The target was a DUF2442 domain-containing protein from an unclassified Brevundimonas, possibly one domain of it: MTTDVVRIRKLQRLGEYRLKLWFSDGRAGEWDFSDLARRGTPVTRPFEDPAYFDRVFLEFGALTWPNGYDWAPEALLADMKAAGVLKVESAAA

The starting binder was an antibody Fv: VH: QVQLVQSGAEVKKPGASVKVSCKASGYTFTDATISWVRQAPGQGLEWMGWILPSIGRTSYNQKLQGRVTMTTDTSTSTAYMELRSLRSDDTAVYYCARVDQQTGLPADYWGQGTLVTVSS VL: DIVMTQSPDSLAVSLGERATINCKSSQSLAIFKSGRNWLTWYQQKPGQPPKLLIYWASTRASGVPDRFSGSGSGTDFTLTISSLQAEDVAVYYCQSTAGTTFTFGQGTKLEIK

Folding the sequences together gives this model.
Amino acid sequence: MTTDVVRIRKLQRLGEYRLKLWFSDGRAGEWDFSDLARRGTPVTRPFEDPAYFDRVFLEFGALTWPNGYDWAPEALLADMKAAGVLKVESAAA
Amino acid sequence: QVQLVQSGAEVKKPGASVKVSCKASGYTFTDATISWVRQAPGQGLEWMGWILPSIGRTSYNQKLQGRVTMTTDTSTSTAYMELRSLRSDDTAVYYCARVDQQTGLPADYWGQGTLVTVSS
Amino acid sequence: DIVMTQSPDSLAVSLGERATINCKSSQSLAIFKSGRNWLTWYQQKPGQPPKLLIYWASTRASGVPDRFSGSGSGTDFTLTISSLQAEDVAVYYCQSTAGTTFTFGQGTKLEIK
Repeated sequence: MTTDVVRIRKLQRLGEYRLKLWFSDGRAGEWDFSDLARRGTPVTRPFEDPAYFDRVFLEFGALTWPNGYDWAPEALLADMKAAGVLKVESAAA
Repeated sequence: QVQLVQSGAEVKKPGASVKVSCKASGYTFTDATISWVRQAPGQGLEWMGWILPSIGRTSYNQKLQGRVTMTTDTSTSTAYMELRSLRSDDTAVYYCARVDQQTGLPADYWGQGTLVTVSS
Repeated sequence: DIVMTQSPDSLAVSLGERATINCKSSQSLAIFKSGRNWLTWYQQKPGQPPKLLIYWASTRASGVPDRFSGSGSGTDFTLTISSLQAEDVAVYYCQSTAGTTFTFGQGTKLEIK
């Protein structure tokens, strides 16, 4: 029943639609979200403003933006693993 | 203990500029946004803008018409708000406030305020 | 930009009675799918900086007494003080934090009748 639920424990904004993320499994990495700015749907159109992107926060371990748009942490972790951008990293803080 | 300590009161002439400082302590300065808010005597609160210290991202109240610049110095954990081309209706108490960057929670700690008086 | 309008501009209430302050936004502050709202209430006592009371329209900040409650959603919000105390004399502000710019209401002055 209980599974290893993947959650984001901390985020750091890097500018240019990039974030550093620390996951609950002890891995961390950077990811580029700039294609959010180009999707052009009603819920993603605010991302055309980088100040809106930088209002991201964590809610229940998921990336969340002010209008309620969110990103599944398990799918994100899987994409980052496939891209080879994750390292084992102790939480700095 | 989180503290925001602002620079002292200032008296300015119309047309001058003012730069108010806000020194933060008791938390990691780059983990939170600094919001600036002003209040003219007997009037309500007016949001001026916010700055994200880690990357210098800003958002400003359009009513200030590009007269405001917010900056930070992360080595001293200090935020600055500069207001240019001062007018008498810029006379106000200017506040800085901390906004948590991880949780999206609103301003939970405020500086003591800085009175800026603009008079001829 | 979002316009925030409070009513009334001032209010006098007897000690121990209920005070009600309304706030209306020009646009919905509701968070899609969440049921929460980007609406914050601040209290400001004379000579002091503002103090956070309520966030997400209805969640009390740490240390805020139970007599303070927030309600409403979308464009219409209410701050209620269920039993007014002398220390509650203040100006109360609502604020929108939706989007990248923030907006305060004009404030409501609360006095003892």

The site ran across the target's strands at Lys10 to Gly15 and Phe57 to Glu59, a helical stretch from Pro50 to Arg55, and a loop around Pro66 and Asn67. The heavy chain lay mainly against Arg13 and Asp54, and the light chain against Arg55 and that loop. Binder residues are always marked heavy or light, all others belong to the target, and numbering is sequential along each chain. Every structure here was a model, and every effect on binding was computed from such models rather than measured.

The first step, light G99W/F102D, reduced predicted binding. In CDR-L3, light Trp99 kept the glycine's backbone hydrogen bond to Arg55 and reached Pro46 and Asn67. Light Asp102 replaced the phenylalanine's packing against Arg55 with a salt bridge, and heavy Ile55 lost touch with Arg13. An aromatic ring may suit Arg55 better than a charge that must shed water, but the mutations were not separated. The starting design remained the running best.

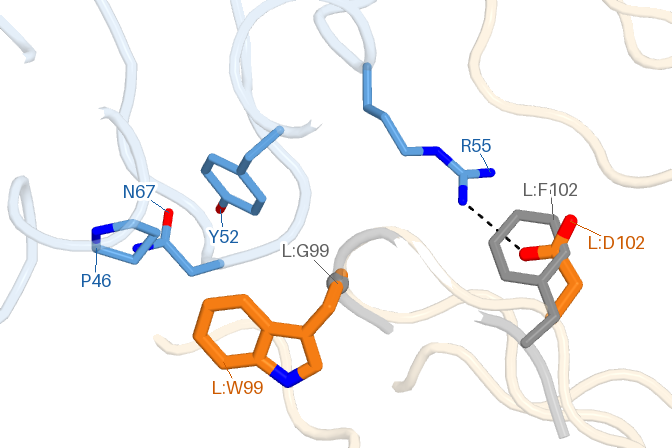
Light G99W/F102D near Pro46, Arg55 and Asn67, with old side chains in gray, new ones in orange and target residues in blue. The close-ups each come from a single predicted structure, whose polar contacts are dashed; some don't hold up in repeat predictions, and the text doesn't count them.

With heavy L52Y, computed binding went down. The leucine in CDR-H2 had rested against Arg13 and Asp54. Tyrosine did the same and added a hydrogen bond to the Asp54 backbone, while light Phe32 picked up Val43. Those gains did not explain the decline, though the ring may have been an awkward fit.

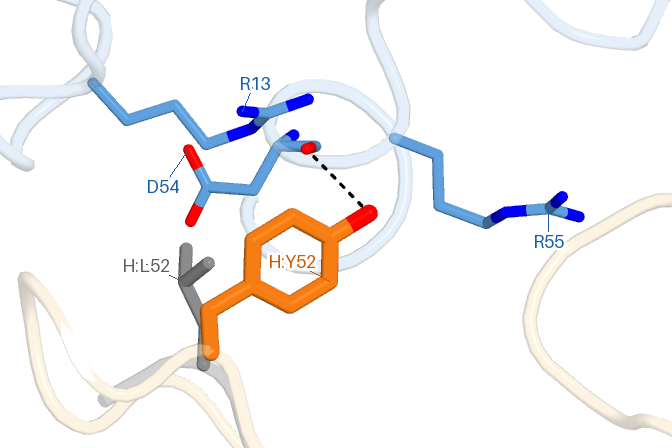
Heavy L52Y beside Arg13, Asp54 and Arg55.

Heavy L52E also gave weaker predicted binding. Glutamate stayed against Arg13 without forming a salt bridge and lost the contact with Asp54, whose negative charge it shared. Together, the substitutions suggested that this position preferred a moderately sized, nonpolar side chain, and the leucine stayed.

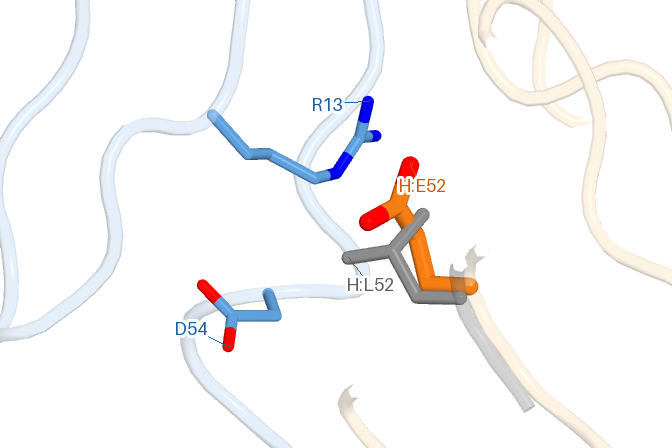
Heavy L52E with Arg13 and Asp54.

Next came light I31A, and predicted binding improved. The isoleucine in CDR-L1 had only grazed Pro66, Asn67 and Gly68, whereas alanine settled against Asn67. Removing a branched side chain probably let the two loops sit together more comfortably. This design became the running best.

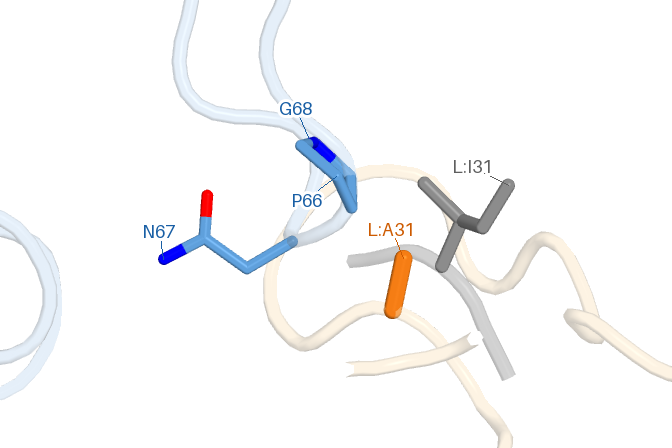
Light I31A facing Pro66, Asn67 and Gly68.

Heavy T103V left predicted binding essentially unchanged. Threonine and valine have nearly the same shape, and each only brushed Phe57 and Leu58 from CDR-H3. The hydroxyl seemed to matter little there, and the mutation was not kept.

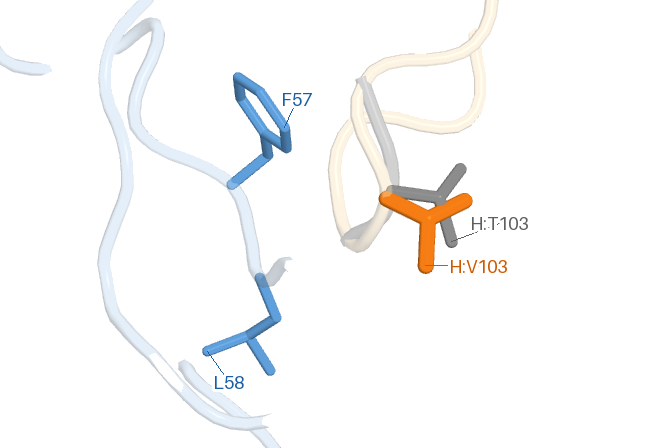
Heavy T103V near Phe57 and Leu58.

Computed binding fell sharply with heavy R57M/light F32H. Heavy Met57 lay against Pro50, Ala51 and Asp54 but could not reproduce the arginine's salt bridge to Asp54. Light His32 preserved the backbone hydrogen bond with Asn67 while losing the phenylalanine's contact with Val43, and heavy Gln101 lost its side-chain hydrogen bond to Arg13. The missing charge pair was a plausible cause, though this step could not isolate it.

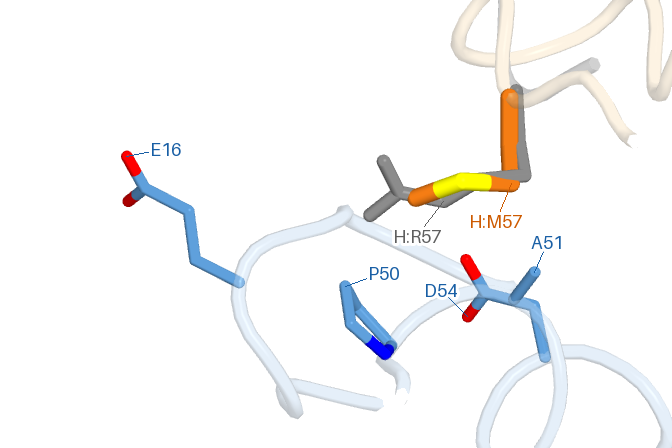
Heavy R57M with Pro50, Ala51 and Asp54.

For heavy Q101Y/light T97E, predicted binding was much weaker. Both positions kept their backbone hydrogen bonds, heavy 101 to Arg13 and light 97 to Arg55. The tyrosine, however, lost the glutamine's packing and side-chain hydrogen bond with Arg13, and the glutamate gained no salt bridge. An intact backbone pattern was apparently not enough, and either mutation could have contributed.

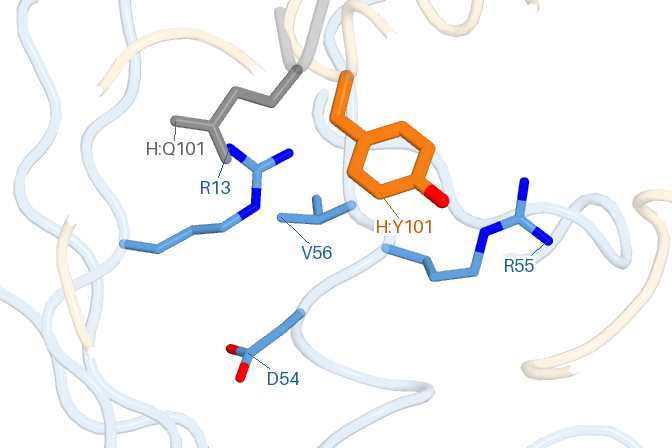
Heavy Q101Y with Arg13, Asp54 and Arg55.

Under heavy V99A/light F32I, computed binding went up. Heavy 99 had no lasting contact with the target as either valine or alanine. Light Ile32 kept the backbone hydrogen bond with Asn67 and gave up Val43, which the neighboring light Lys33 now touched. The smaller side chains may have let the loops settle differently, but the contacts did not reveal which mutation helped. Both were carried into the new running best.

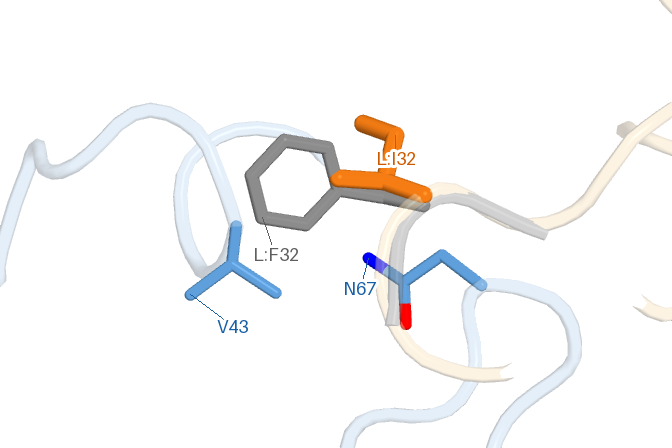
Light F32I near Val43 and Asn67.

Heavy T103L/G104I reduced predicted binding. These CDR-H3 positions had hardly met the target. Now heavy Leu103 lay against Arg55 and made a backbone hydrogen bond to it, and heavy Ile104 touched Phe57. Despite further gains nearby, heavy Leu52 came away from Arg13 and Asp54, and heavy Asp31 lost the salt bridge it made with Lys10 in the running best. The added bulk seemed to shift the binder at the expense of existing contacts.

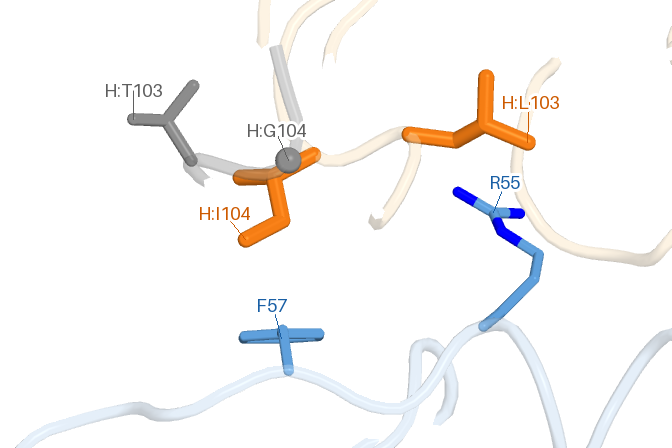
Heavy T103L/G104I near Arg55 and Phe57, with the old binder laid onto the new pose.

The pair heavy D31N/light A31Y brought a large drop in computed binding. In CDR-H1, neutral heavy Asn31 lost the Lys10 salt bridge. Light Tyr31 traded the alanine's Asn67 contact for a broad patch including Phe57 and Pro66, and hydrogen-bonded to Glu59. New polar contacts appeared elsewhere in the light chain, but heavy Gln101 and heavy Gln102 lost their hydrogen bonds with Arg13, Leu11 and Leu58. The tyrosine may have pried CDR-H3 from those strands, although the lost charge could also have been responsible.

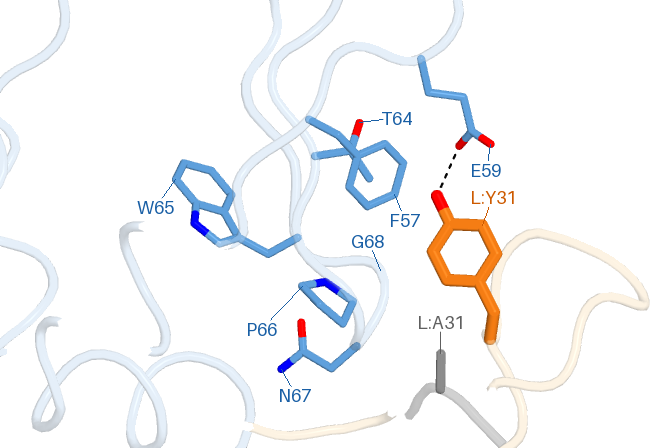
Light A31Y among Phe57, Glu59, Thr64, Pro66 and Gly68.

Predicted binding was weaker with heavy R57H. Histidine hydrogen-bonded to Asp54, but the salt bridge and the packing against Pro50 and Ala51 disappeared, as did the backbone bond between light Ile32 and Asn67. This single mutation supported the idea that arginine's length and positive charge both suited the position.

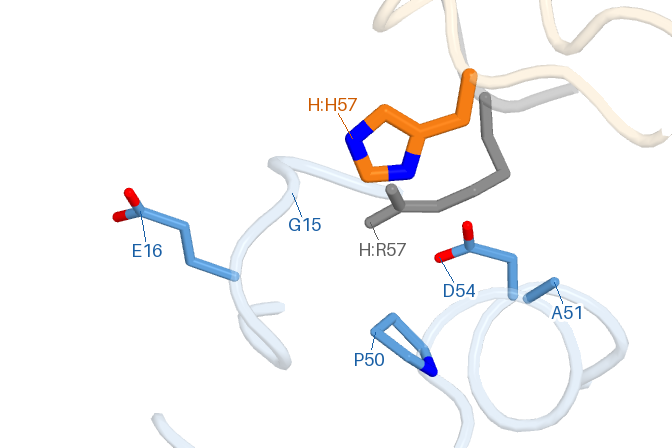
Heavy R57H with Pro50, Ala51 and Asp54.

Heavy D31K greatly reduced predicted binding. Where aspartate had paired with Lys10, lysine now placed a positive charge beside another. Lost attraction and added repulsion were the likely reasons, consistent with the earlier decline when asparagine occupied this position.

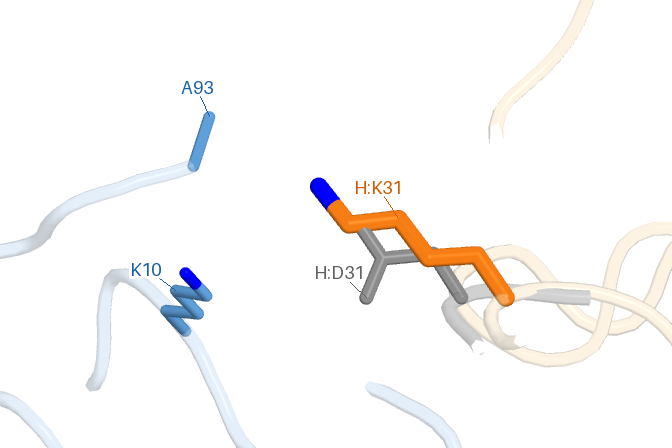
Heavy D31K beside Lys10.

After light A98G/G99L, computed binding was about the same. Light 98 still only skimmed Tyr52, Arg55 and Pro66, and light Leu99 kept the backbone hydrogen bond to Arg55. Glycine, tryptophan and leucine had all made that bond, so it did not seem to need a particular side chain. The running best stayed as it was.

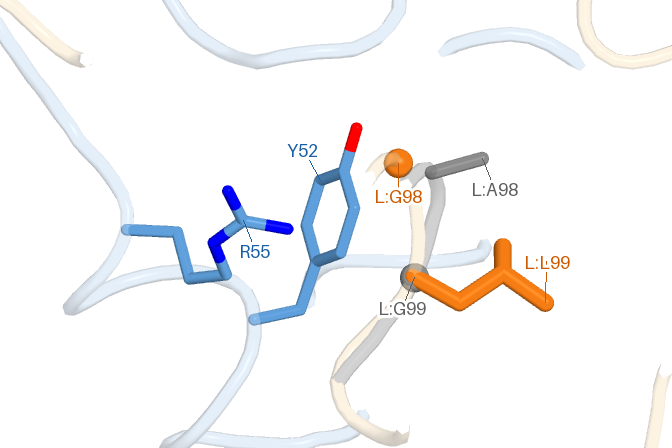
Light A98G/G99L near Tyr52 and Arg55.

Light S34V/F102I sent computed binding steeply down. Light Val34 lost the serine's faint contact with Asn67 and Gly68, and light Ile102 scarcely reached Arg55, against which the phenylalanine had rested. The pose shifted, adding some packing but breaking contacts that included the Lys10 salt bridge. Both designs lacking light Phe102 had now declined, which hinted that its flat ring suited Arg55, though it was never changed alone.

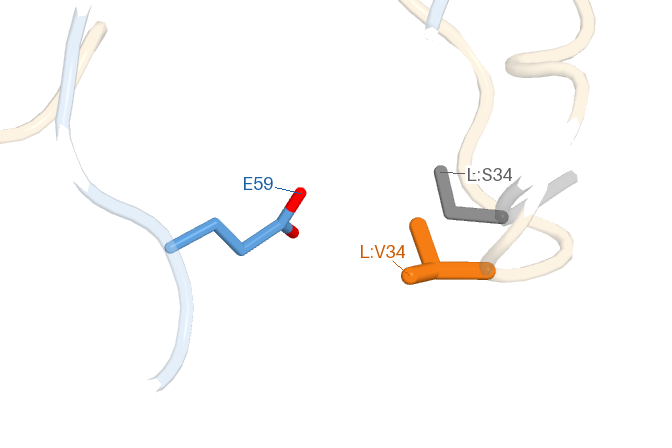
Light S34V with Glu59, the old binder laid onto the new pose.

With heavy I55Q/R57M, predicted binding was far weaker. Heavy Gln55 kept the isoleucine's contacts with Arg13, Leu14 and Gly15 and added a hydrogen bond to Asp54, while heavy Ser54 bonded to the Arg13 backbone. Heavy Met57 again offered packing without a salt bridge. The new hydrogen bonds apparently could not replace that charge pair, although the glutamine may have carried its own cost.

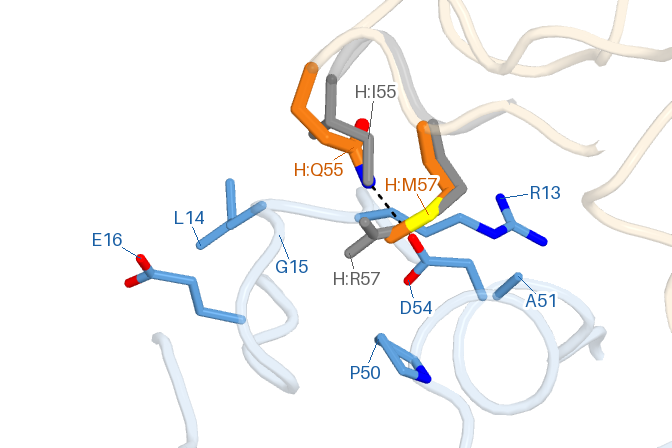
Heavy I55Q/R57M with Arg13, Leu14, Gly15, Pro50, Ala51 and Asp54.

Heavy G104E lowered computed binding. The glycine had merely grazed Phe57, whereas glutamate pressed against both Phe57 and Arg55 and formed a salt bridge with the latter. Meanwhile, the bridge from heavy Asp31 to Lys10 broke, as it had in the design with heavy Ile104. A side chain here seemed to disturb the wider fit, and the glycine stayed.

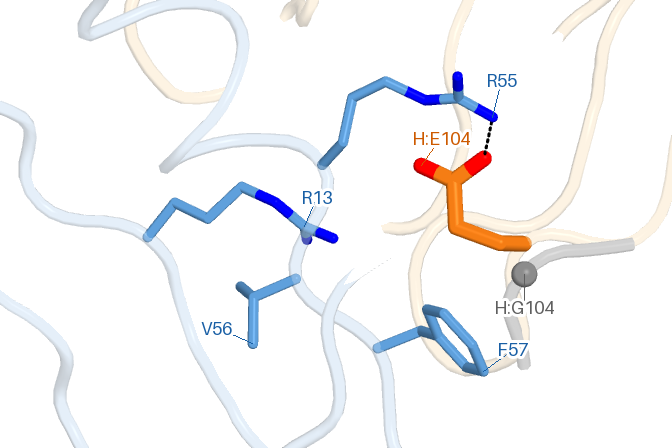
Heavy G104E with Arg55 and Phe57.

The best design overall carried heavy V99A and light I31A/F32I, with a confidently modelled interface and much stronger predicted binding than the start: VH: QVQLVQSGAEVKKPGASVKVSCKASGYTFTDATISWVRQAPGQGLEWMGWILPSIGRTSYNQKLQGRVTMTTDTSTSTAYMELRSLRSDDTAVYYCARADQQTGLPADYWGQGTLVTVSS VL: DIVMTQSPDSLAVSLGERATINCKSSQSLAAIKSGRNWLTWYQQKPGQPPKLLIYWASTRASGVPDRFSGSGSGTDFTLTISSLQAEDVAVYYCQSTAGTTFTFGQGTKLEIK

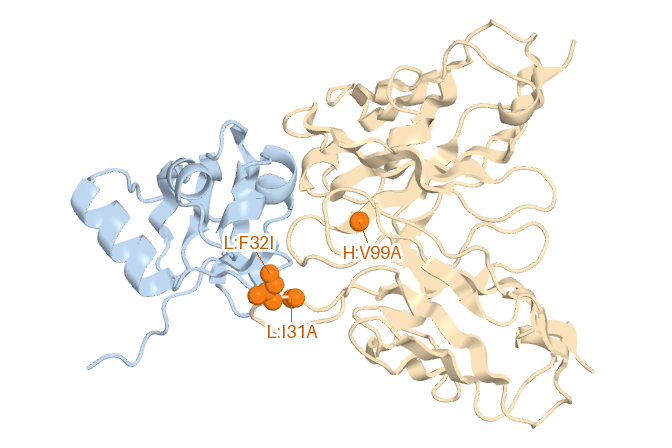
The final complex, with the target in pale blue, the binder in pale orange and side chains that differ from the start as orange spheres.

For this target, the predictions favored complementary charges on the heavy chain, with an acid at heavy 31 facing Lys10 and a long, positive arginine at heavy 57 facing Asp54. Nonpolar heavy Leu52 and heavy Ile55 lay against Arg13, while heavy Gln101 and heavy Gln102 hydrogen-bonded along the strands. On the light chain, a small residue was favored at light 31, and backbone bonds from light 32 and light 33 held Asn67. Light Trp38 covered Phe57 and Pro66, and light Arg36 paired with Glu59, though neither was varied. Arg55 was met by the CDR-L3 backbone and by light Phe102, whose ring appeared worth keeping.

The predictions argued against removing or reversing the heavy-chain charges, placing tyrosine or glutamate at heavy 52, and adding bulk at heavy 104 or light 31. New contacts, even salt bridges to Arg55, often accompanied weaker predicted binding. The computed gains came with smaller side chains that left the established polar contacts largely in place.